The target was a Mog1p/PsbP-like protein from Glomeromycetes.

Target sequence: MDKELFGGSISMYIPPSFEDISNVRNVPDNQEVFADVNTDQSIIVEILEFVKQVANEDAAKYHFDSIASDNDAENFNTIHQITQLTSQGIPNLPSNTPMYFCTGQQSVAKFNEKDLSARNLVNIYMALFRFPNYDTDIVITYNIPILIGAASSSRQTAQEGNIQVGFEEFKRMLATFKINNYDLFAAT

Starting binder sequence: MSKEELKRELKEVLEKLAEKGLITKKVAEKAADYLVEKYGVEFTERLYKIFYGIVSLDGKSLDELAEKQKKRNVYYSEFSPTLLKKALDKEGE

Predicted starting complex, target first:
Amino acid sequence: MDKELFGGSISMYIPPSFEDISNVRNVPDNQEVFADVNTDQSIIVEILEFVKQVANEDAAKYHFDSIASDNDAENFNTIHQITQLTSQGIPNLPSNTPMYFCTGQQSVAKFNEKDLSARNLVNIYMALFRFPNYDTDIVITYNIPILIGAASSSRQTAQEGNIQVGFEEFKRMLATFKINNYDLFAAT
Amino acid sequence: MSKEELKRELKEVLEKLAEKGLITKKVAEKAADYLVEKYGVEFTERLYKIFYGIVSLDGKSLDELAEKQKKRNVYYSEFSPTLLKKALDKEGE
């Protein structure tokens, strides 16, 4: 069953074990954030201003690197693959929509933990949908910790995810992604 | 720590996190008692030590953490949010 995002302006399948955490954590208005009940996995949907300074073919790298900067992981950031997507896998968007998939890894510390052994290796599946006529980039990430650092606070409370299952779930999320109301972009 | 002492101390720590906007006030009101009762003192004291370490940062460092939470893809699993969410959902039982 697809979830209603941003007041119903977007809908997308979210795996059943992922829960909306907006009543636990203050989530920025341009984000929807879901966390898995059993693991340290998370799904984030972001509505962002269109990044005009990069060409479409460079935009996925730009956004993945920007995520690394926000994660304090500029020096622990690896892109494995960037692929342009087609409407075949994403049937609910116009076929001329620039669409990209990026997979990579970042080593991310939680809180302000600075010890390298406190970093977790996180596999990231990212999708980028570009809407230049609405001054909007949409970024969807599926974050899968695959190694929990020995000194990480996560070792007390959390479990690693499964990248094979995550890839299949991510494909299902993209296949159901739909914008129900384009007026959403006027409010961001 | 005793059960009652842990509830009190954890609640104070969670309230400090909520004052900085890192968690919601509703979670801070409810989670300490729930976690101690549901998961016991030994497990919950380990969570408490983690949270206490965070609130013991100076005010500048704690403000930096709160600002980091406003960025993309940060804190995606901060404070075991599904454990804290269970404390809120207990109201429906």

Nothing here was measured; every structure and every effect on binding came from computational prediction.

Round 1 made the substitution L65P in the binder's fourth helix, where leucine rested against target F111. The variant was predicted to bind more loosely than its parent, the starting design, and was dropped. The binder could no longer be placed reliably. Proline lacks an amide hydrogen, so it probably disturbed the helix as well as removing a hydrophobic contact.

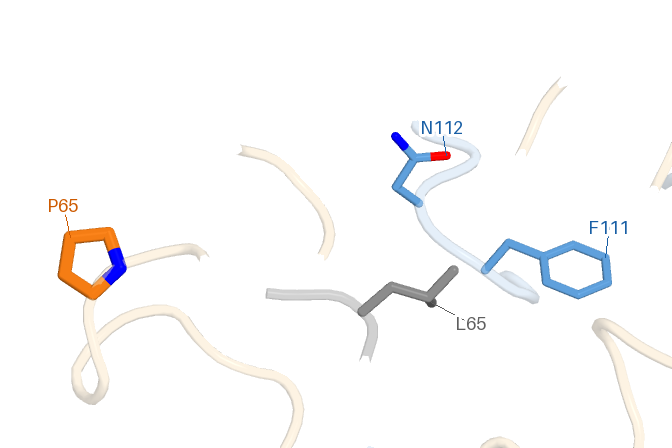
L65P laid onto the parent's pose, with the old side chain gray, the new one orange, and target F111 and N112 blue. These views use one predicted model apiece and draw its polar contacts as dashes; the discussion ignores those that don't recur across predictions.

Round 2 tried S77F at a loop serine that hydrogen-bonded to target D40 and K110. With it introduced, the computed verdict was a large improvement, and the variant became the parent. The phenylalanine only grazed target R25, but binder R72 gained a salt bridge to target D70, and binder N73 gained hydrogen bonds to target R25 and Q31. The benefit may have come from resettling the loop, since the ring's own contacts explained little.

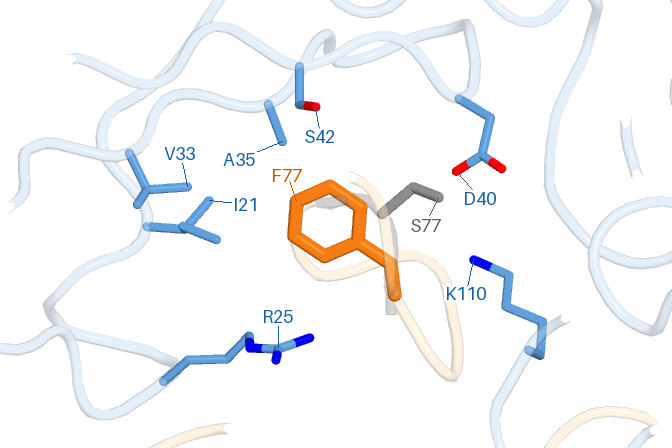
S77F with target R25, D40 and K110.

Round 3 put Q69Y into the fourth helix, replacing a glutamine that lay against target R25 and hydrogen-bonded to it. Predicted affinity was diminished, and the parent stayed. Tyrosine still leaned on that arginine but bonded to it through the backbone, while binder Y75 lost contacts with target D40, N71 and N120. The bulkier ring may have displaced the following loop.

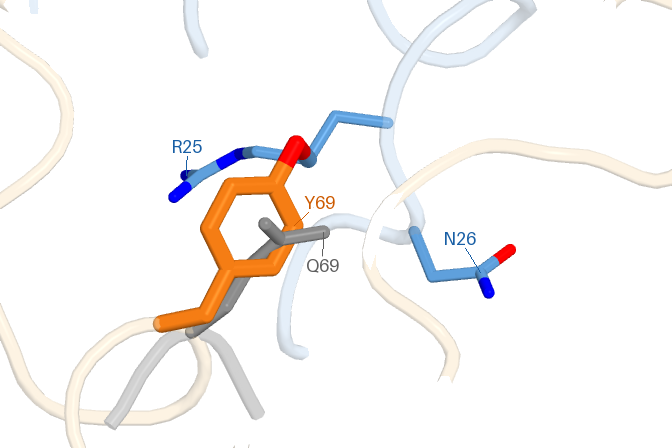
Q69Y with target R25 and N26.

Round 4 tested Q69E at the same partner of target R25. It was flagged as probably looser than the parent and set aside. Despite its complementary charge, glutamate hardly reached the arginine. The binder moved on the target, and its R72 lost target E46 and S66. Both replacements suggested that glutamine's side-chain hydrogen bond helped position this parent.

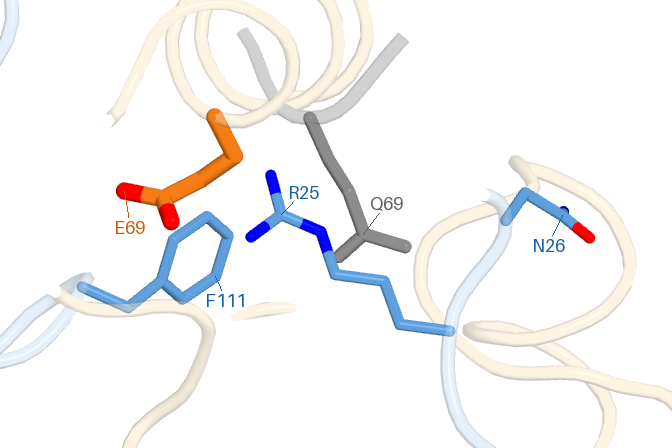
Q69E with target R25, N26 and F111.

Round 5 introduced S80P just before the fifth helix, where serine sat against target T157. The computed verdict was essentially no change, and the substitution was not kept. Proline met the same threonine. Small gains, including binder F79 against target R25, may have been offset by losses such as the hydrogen bond from binder R46 to target Q156.

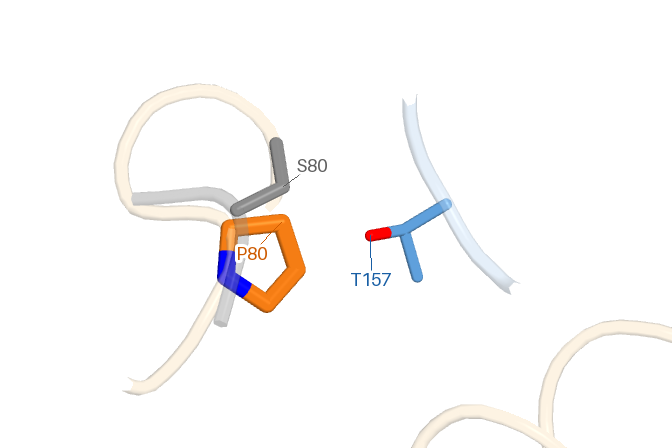
S80P with target T157.

Round 6 combined N73I, E78P and K85L. In the binder's loop, N73 had hydrogen-bonded to target R25 and Q31 and touched V33, while E78 formed a salt bridge with the same arginine. In its fifth helix, K85 lay against target E19 and V24. Predicted affinity improved, and all three substitutions were carried forward.

Isoleucine nestled against target V27, P28 and V33, keeping the backbone bond to Q31. Proline touched target F111 and accepted a backbone hydrogen bond from R25, as did binder F79. Leucine added target I21 and A35 to the lysine's contacts. Nonpolar side chains plausibly suited these largely hydrophobic patches, although this round could not apportion the credit.

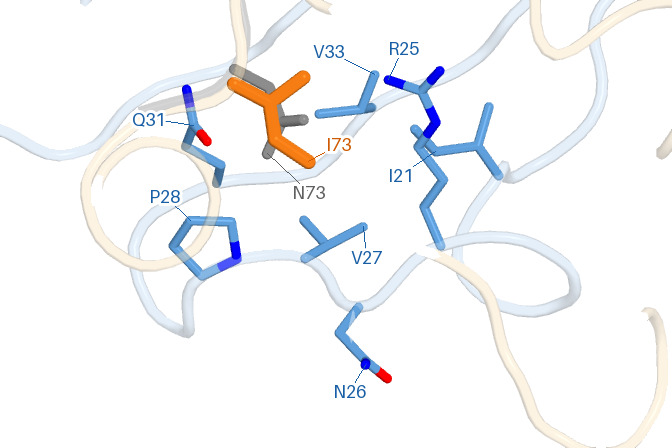
N73I with target R25, V27, P28, Q31 and V33.

Round 7 made T24K in an early binder loop. The threonine lay along target N23, V24 and R25, hydrogen-bonding to the backbone of the first two. The variant was predicted to be about indistinguishable from the parent, which was retained. Lysine bonded to the backbone of target S22 and reached N26. The main-chain bond to target V24 survived, perhaps explaining the tolerance in this parent.

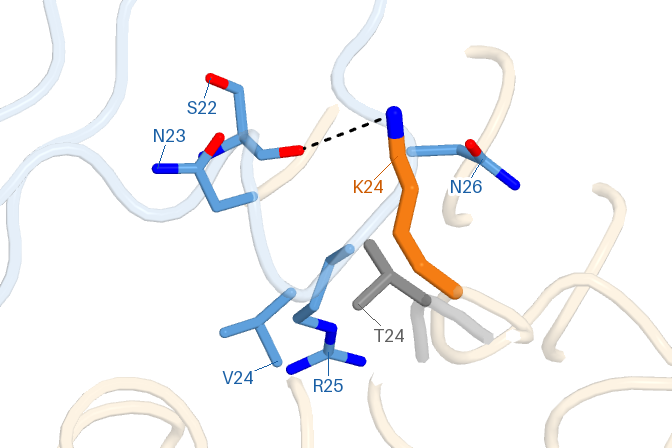
T24K with target S22 through N26.

Round 8 tried K70L in the fourth helix, where lysine only brushed target P28. With leucine there, the prediction was impaired binding, so the parent stood. The new side chain merely skimmed target R25, N26 and P28. Binder I54 gained contacts with target F111 and N112, but binder Y75 lost its backbone bond to target K110. Leucine probably found little burial here, though its own contacts did not explain the decline.

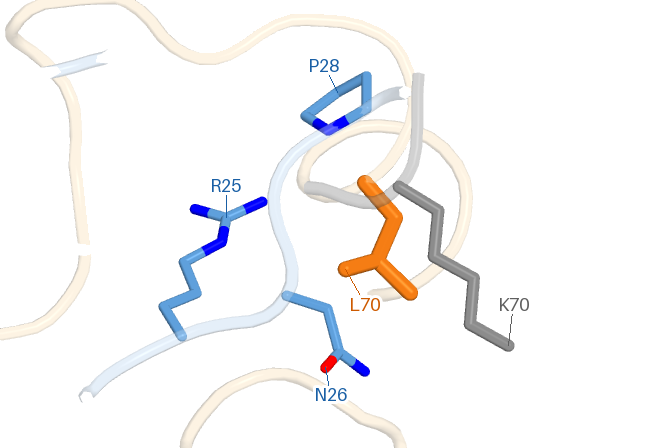
K70L with target R25, N26 and P28.

Round 9 returned to S80P, in a parent whose serine now hydrogen-bonded to target D40. Modelled affinity improved, and this variant became the parent. Proline gave up that bond and settled against target T157. Since the same substitution had been neutral in round 5, its value apparently depended on the intervening changes. Perhaps it stiffened a loop already shaped by binder P78.

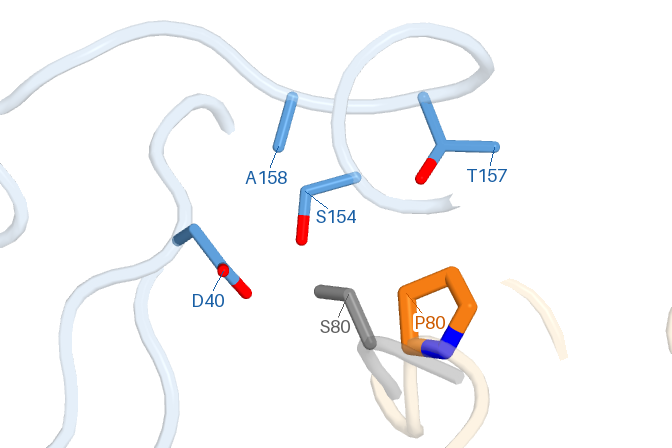
S80P with target D40, S154, T157 and A158.

Round 10 revisited T24K, with the threonine still touching target N23 and V24 and bonded to their backbone. The variant was flagged as probably far looser than the parent and discarded. Lysine kept the main-chain bond to target V24 and added a hydrogen bond to N26. Farther away, binder I50 lost target S153 and Q156, and binder F79 lost its bond to target R25. Only S80P separated this parent from that of round 7, so the stiffer binder may have been less able to accommodate lysine.

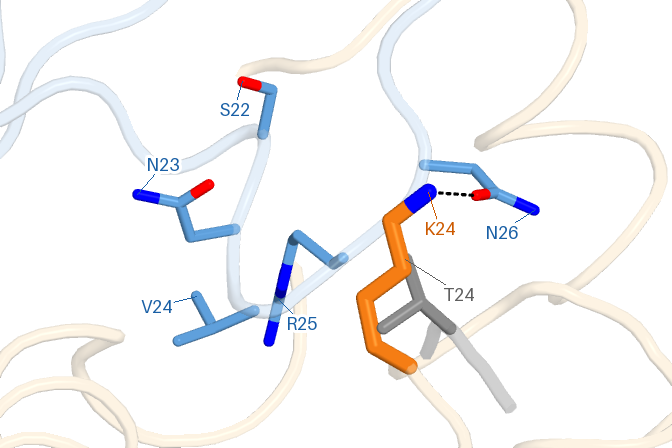
T24K with target N23, V24, R25 and N26.

Round 11 made the reversion I73N, removing an isoleucine that contacted target R25, V27, P28 and V33. The computed verdict was impairment, and isoleucine stayed. Asparagine hydrogen-bonded to target R25 and kept V33 and the backbone bond to Q31, but no longer covered V27 and P28. Binder F79 also lost its hold on the arginine. This isolated one part of round 6, suggesting that nonpolar contact here was worth more than an extra hydrogen bond.

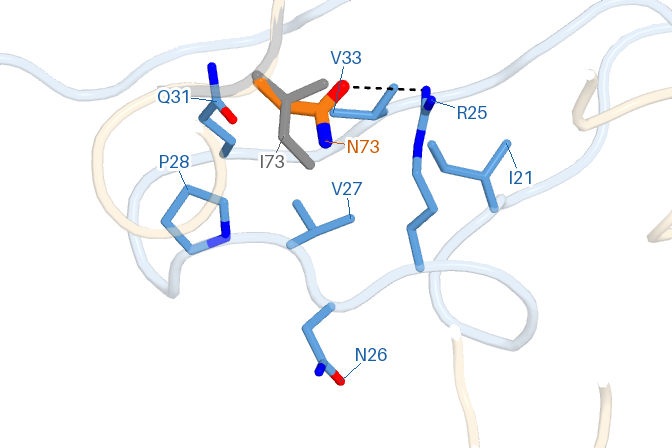
I73N with target R25, V27, P28 and V33.

Round 12 tested Y75N in the same loop. The tyrosine lay among target V108, K110, V122, N143 and P145, bonding to D40 and N120 through its hydroxyl and to N71 and K110 through its backbone. Predicted affinity fell sharply, and the parent was kept. Asparagine retained only the backbone bond to target N71, and distant contacts, such as binder G21 with target N26, also disappeared. It was presumably too short to fill the pocket or reach the hydroxyl's partners.

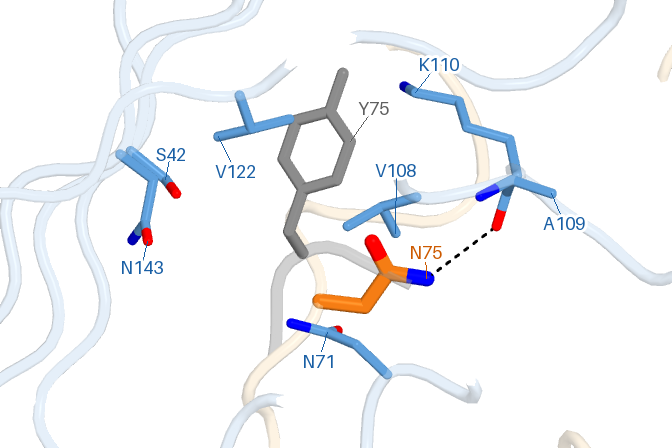
Y75N with target N71, V108, K110, V122 and N143.

Round 13 combined I50Q, S61E and P81Q, in the third, fourth and fifth helices. The isoleucine had rested on target S153 and Q156, the serine had grazed F111, and the proline had met I21. The trio was predicted to bind more loosely and was not adopted. Binder Q50 hydrogen-bonded to target S153 and binder Q81 to target R25, while the glutamate remained peripheral. The new bonds may not have repaid the lost nonpolar contacts and a loosening around binder Y75, but no single substitution could be blamed.

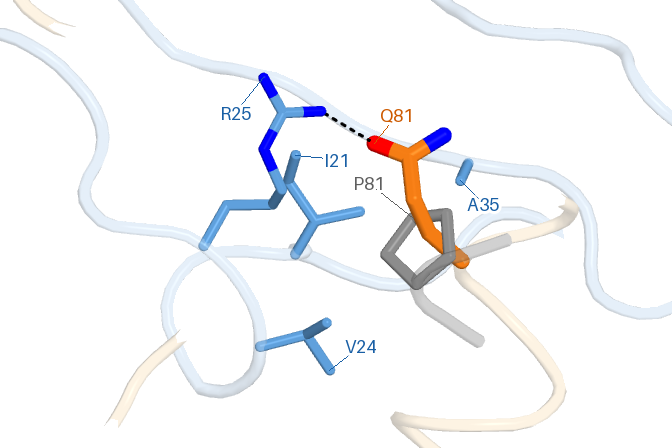
P81Q with target I21, V24, R25 and A35.

Round 14 grouped I50Q with K70R and T82S. Again the isoleucine lay on target S153 and Q156, while the lysine skimmed P28 and the fifth-helix threonine touched A35 and V37. With all three introduced, binding was computed to be about unchanged, and the parent stood. Glutamine kept target S153, serine kept V37, and arginine stayed at the fringe of P28. The contacts given up seemed dispensable, unless opposing effects cancelled.

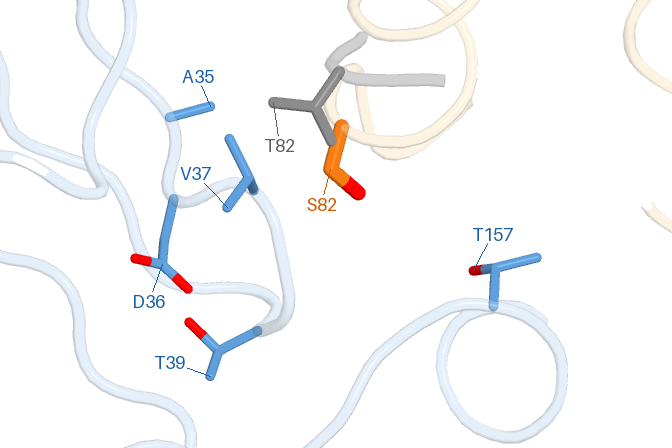
T82S with target A35, D36 and V37.

Round 15 took K70R alone, at the lysine bordering target P28. Predicted affinity was retained, and the parent was not replaced. Arginine made the same glancing contact, and the other contacts held. Set beside the leucine result, this suggested that a long, positively charged side chain suited this edge of the interface.

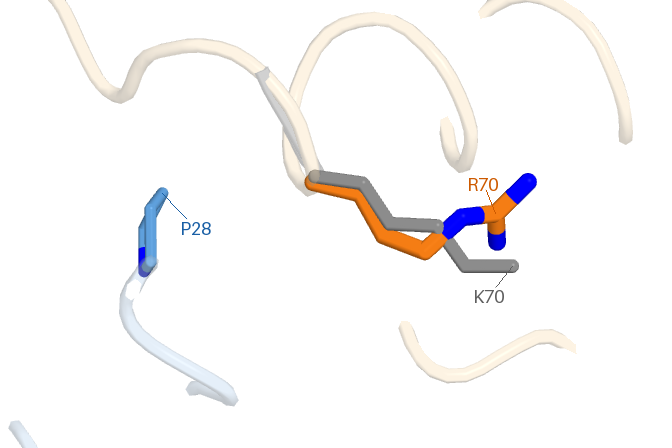
K70R with target P28.

Round 16 brought together R46K, I50Y and P78L. In the third helix, the arginine had hydrogen-bonded to target Q156 and the isoleucine had touched S153 and Q156; the loop proline had engaged target R25 and F111. The combination was flagged as probably looser and left behind. Lysine preserved the bond to target Q156, and tyrosine reached E113 and the backbone of F111. Leucine traded the proline's partners for target V33 and K110, while binder Y75 lost its backbone bond to that lysine. A rearranged loop was a plausible cause, though the substitutions were not separated.

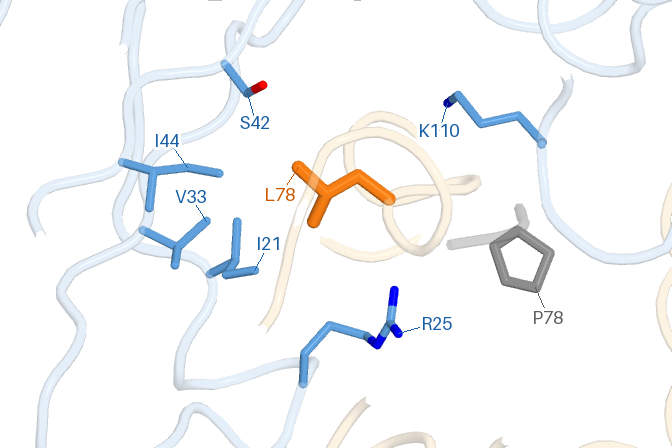
P78L, with the parent laid onto the new pose, beside target R25, V33 and K110.

Round 17 combined the loop substitutions L57E, I73N and F77A. The leucine had lain against target F111 and N112, the isoleucine had covered R25, V27, P28 and V33, and the phenylalanine had lightly touched R25 and K110. The computed verdict was severe impairment, and the parent remained. Glutamate found no consistent partner, and asparagine and alanine made only faint contacts. Stripping this much hydrophobic surface probably unseated the loops. I73N had been unfavorable alone, but the shares of the other two were unresolved.

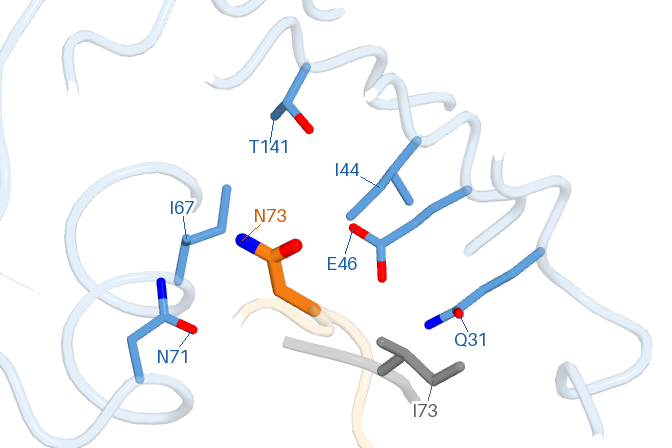
I73N, with the parent laid onto the new pose, beside target Q31, I44, E46 and N71.

The best design overall came from round 9. It carried S77F, N73I, E78P, K85L and S80P, and was predicted to bind far better than the start.

Final binder sequence: MSKEELKRELKEVLEKLAEKGLITKKVAEKAADYLVEKYGVEFTERLYKIFYGIVSLDGKSLDELAEKQKKRIVYYFPFPPTLLLKALDKEGE

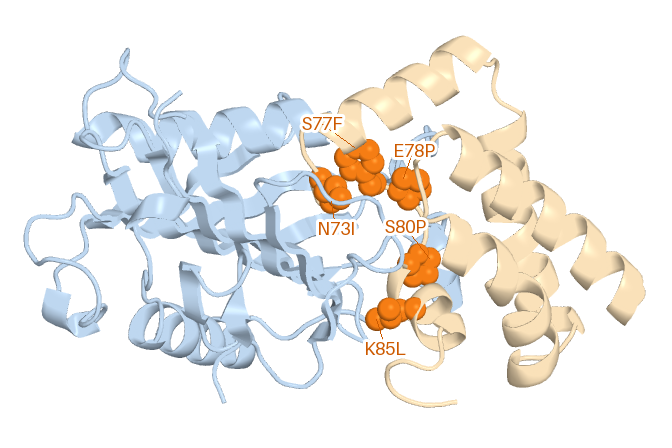
The final complex, with the target pale blue, the binder pale orange and side chains that differ from the start as orange spheres.

The predictions favored a binder that gripped this target chiefly through its loop from 72 to 80. They called for tyrosine at 75, filling the pocket around target V108 and V122 while bonding to D40 and N120, and a nonpolar side chain such as isoleucine at 73, against target V27, P28 and V33. Phenylalanine was strongly preferred to serine at 77, despite little direct contact. Proline at 80 helped once binder I73, P78 and L85 were present, although the latter two were never tested alone. Binder R72, never varied, supplied salt bridges to target E46 and D70.

Around that loop, the favored design kept leucines at 57 and 65 against target F111, glutamine at 69 beside target R25, and threonine at 24 along the target backbone, with lysine or arginine acceptable at 70. The predictions argued against proline at 65, tyrosine or glutamate at 69, leucine at 70, asparagine at 73 or 75, and lysine at 24 alongside proline at 80. More broadly, a new hydrogen bond seldom compensated for disturbing the way the central loop sat on the target.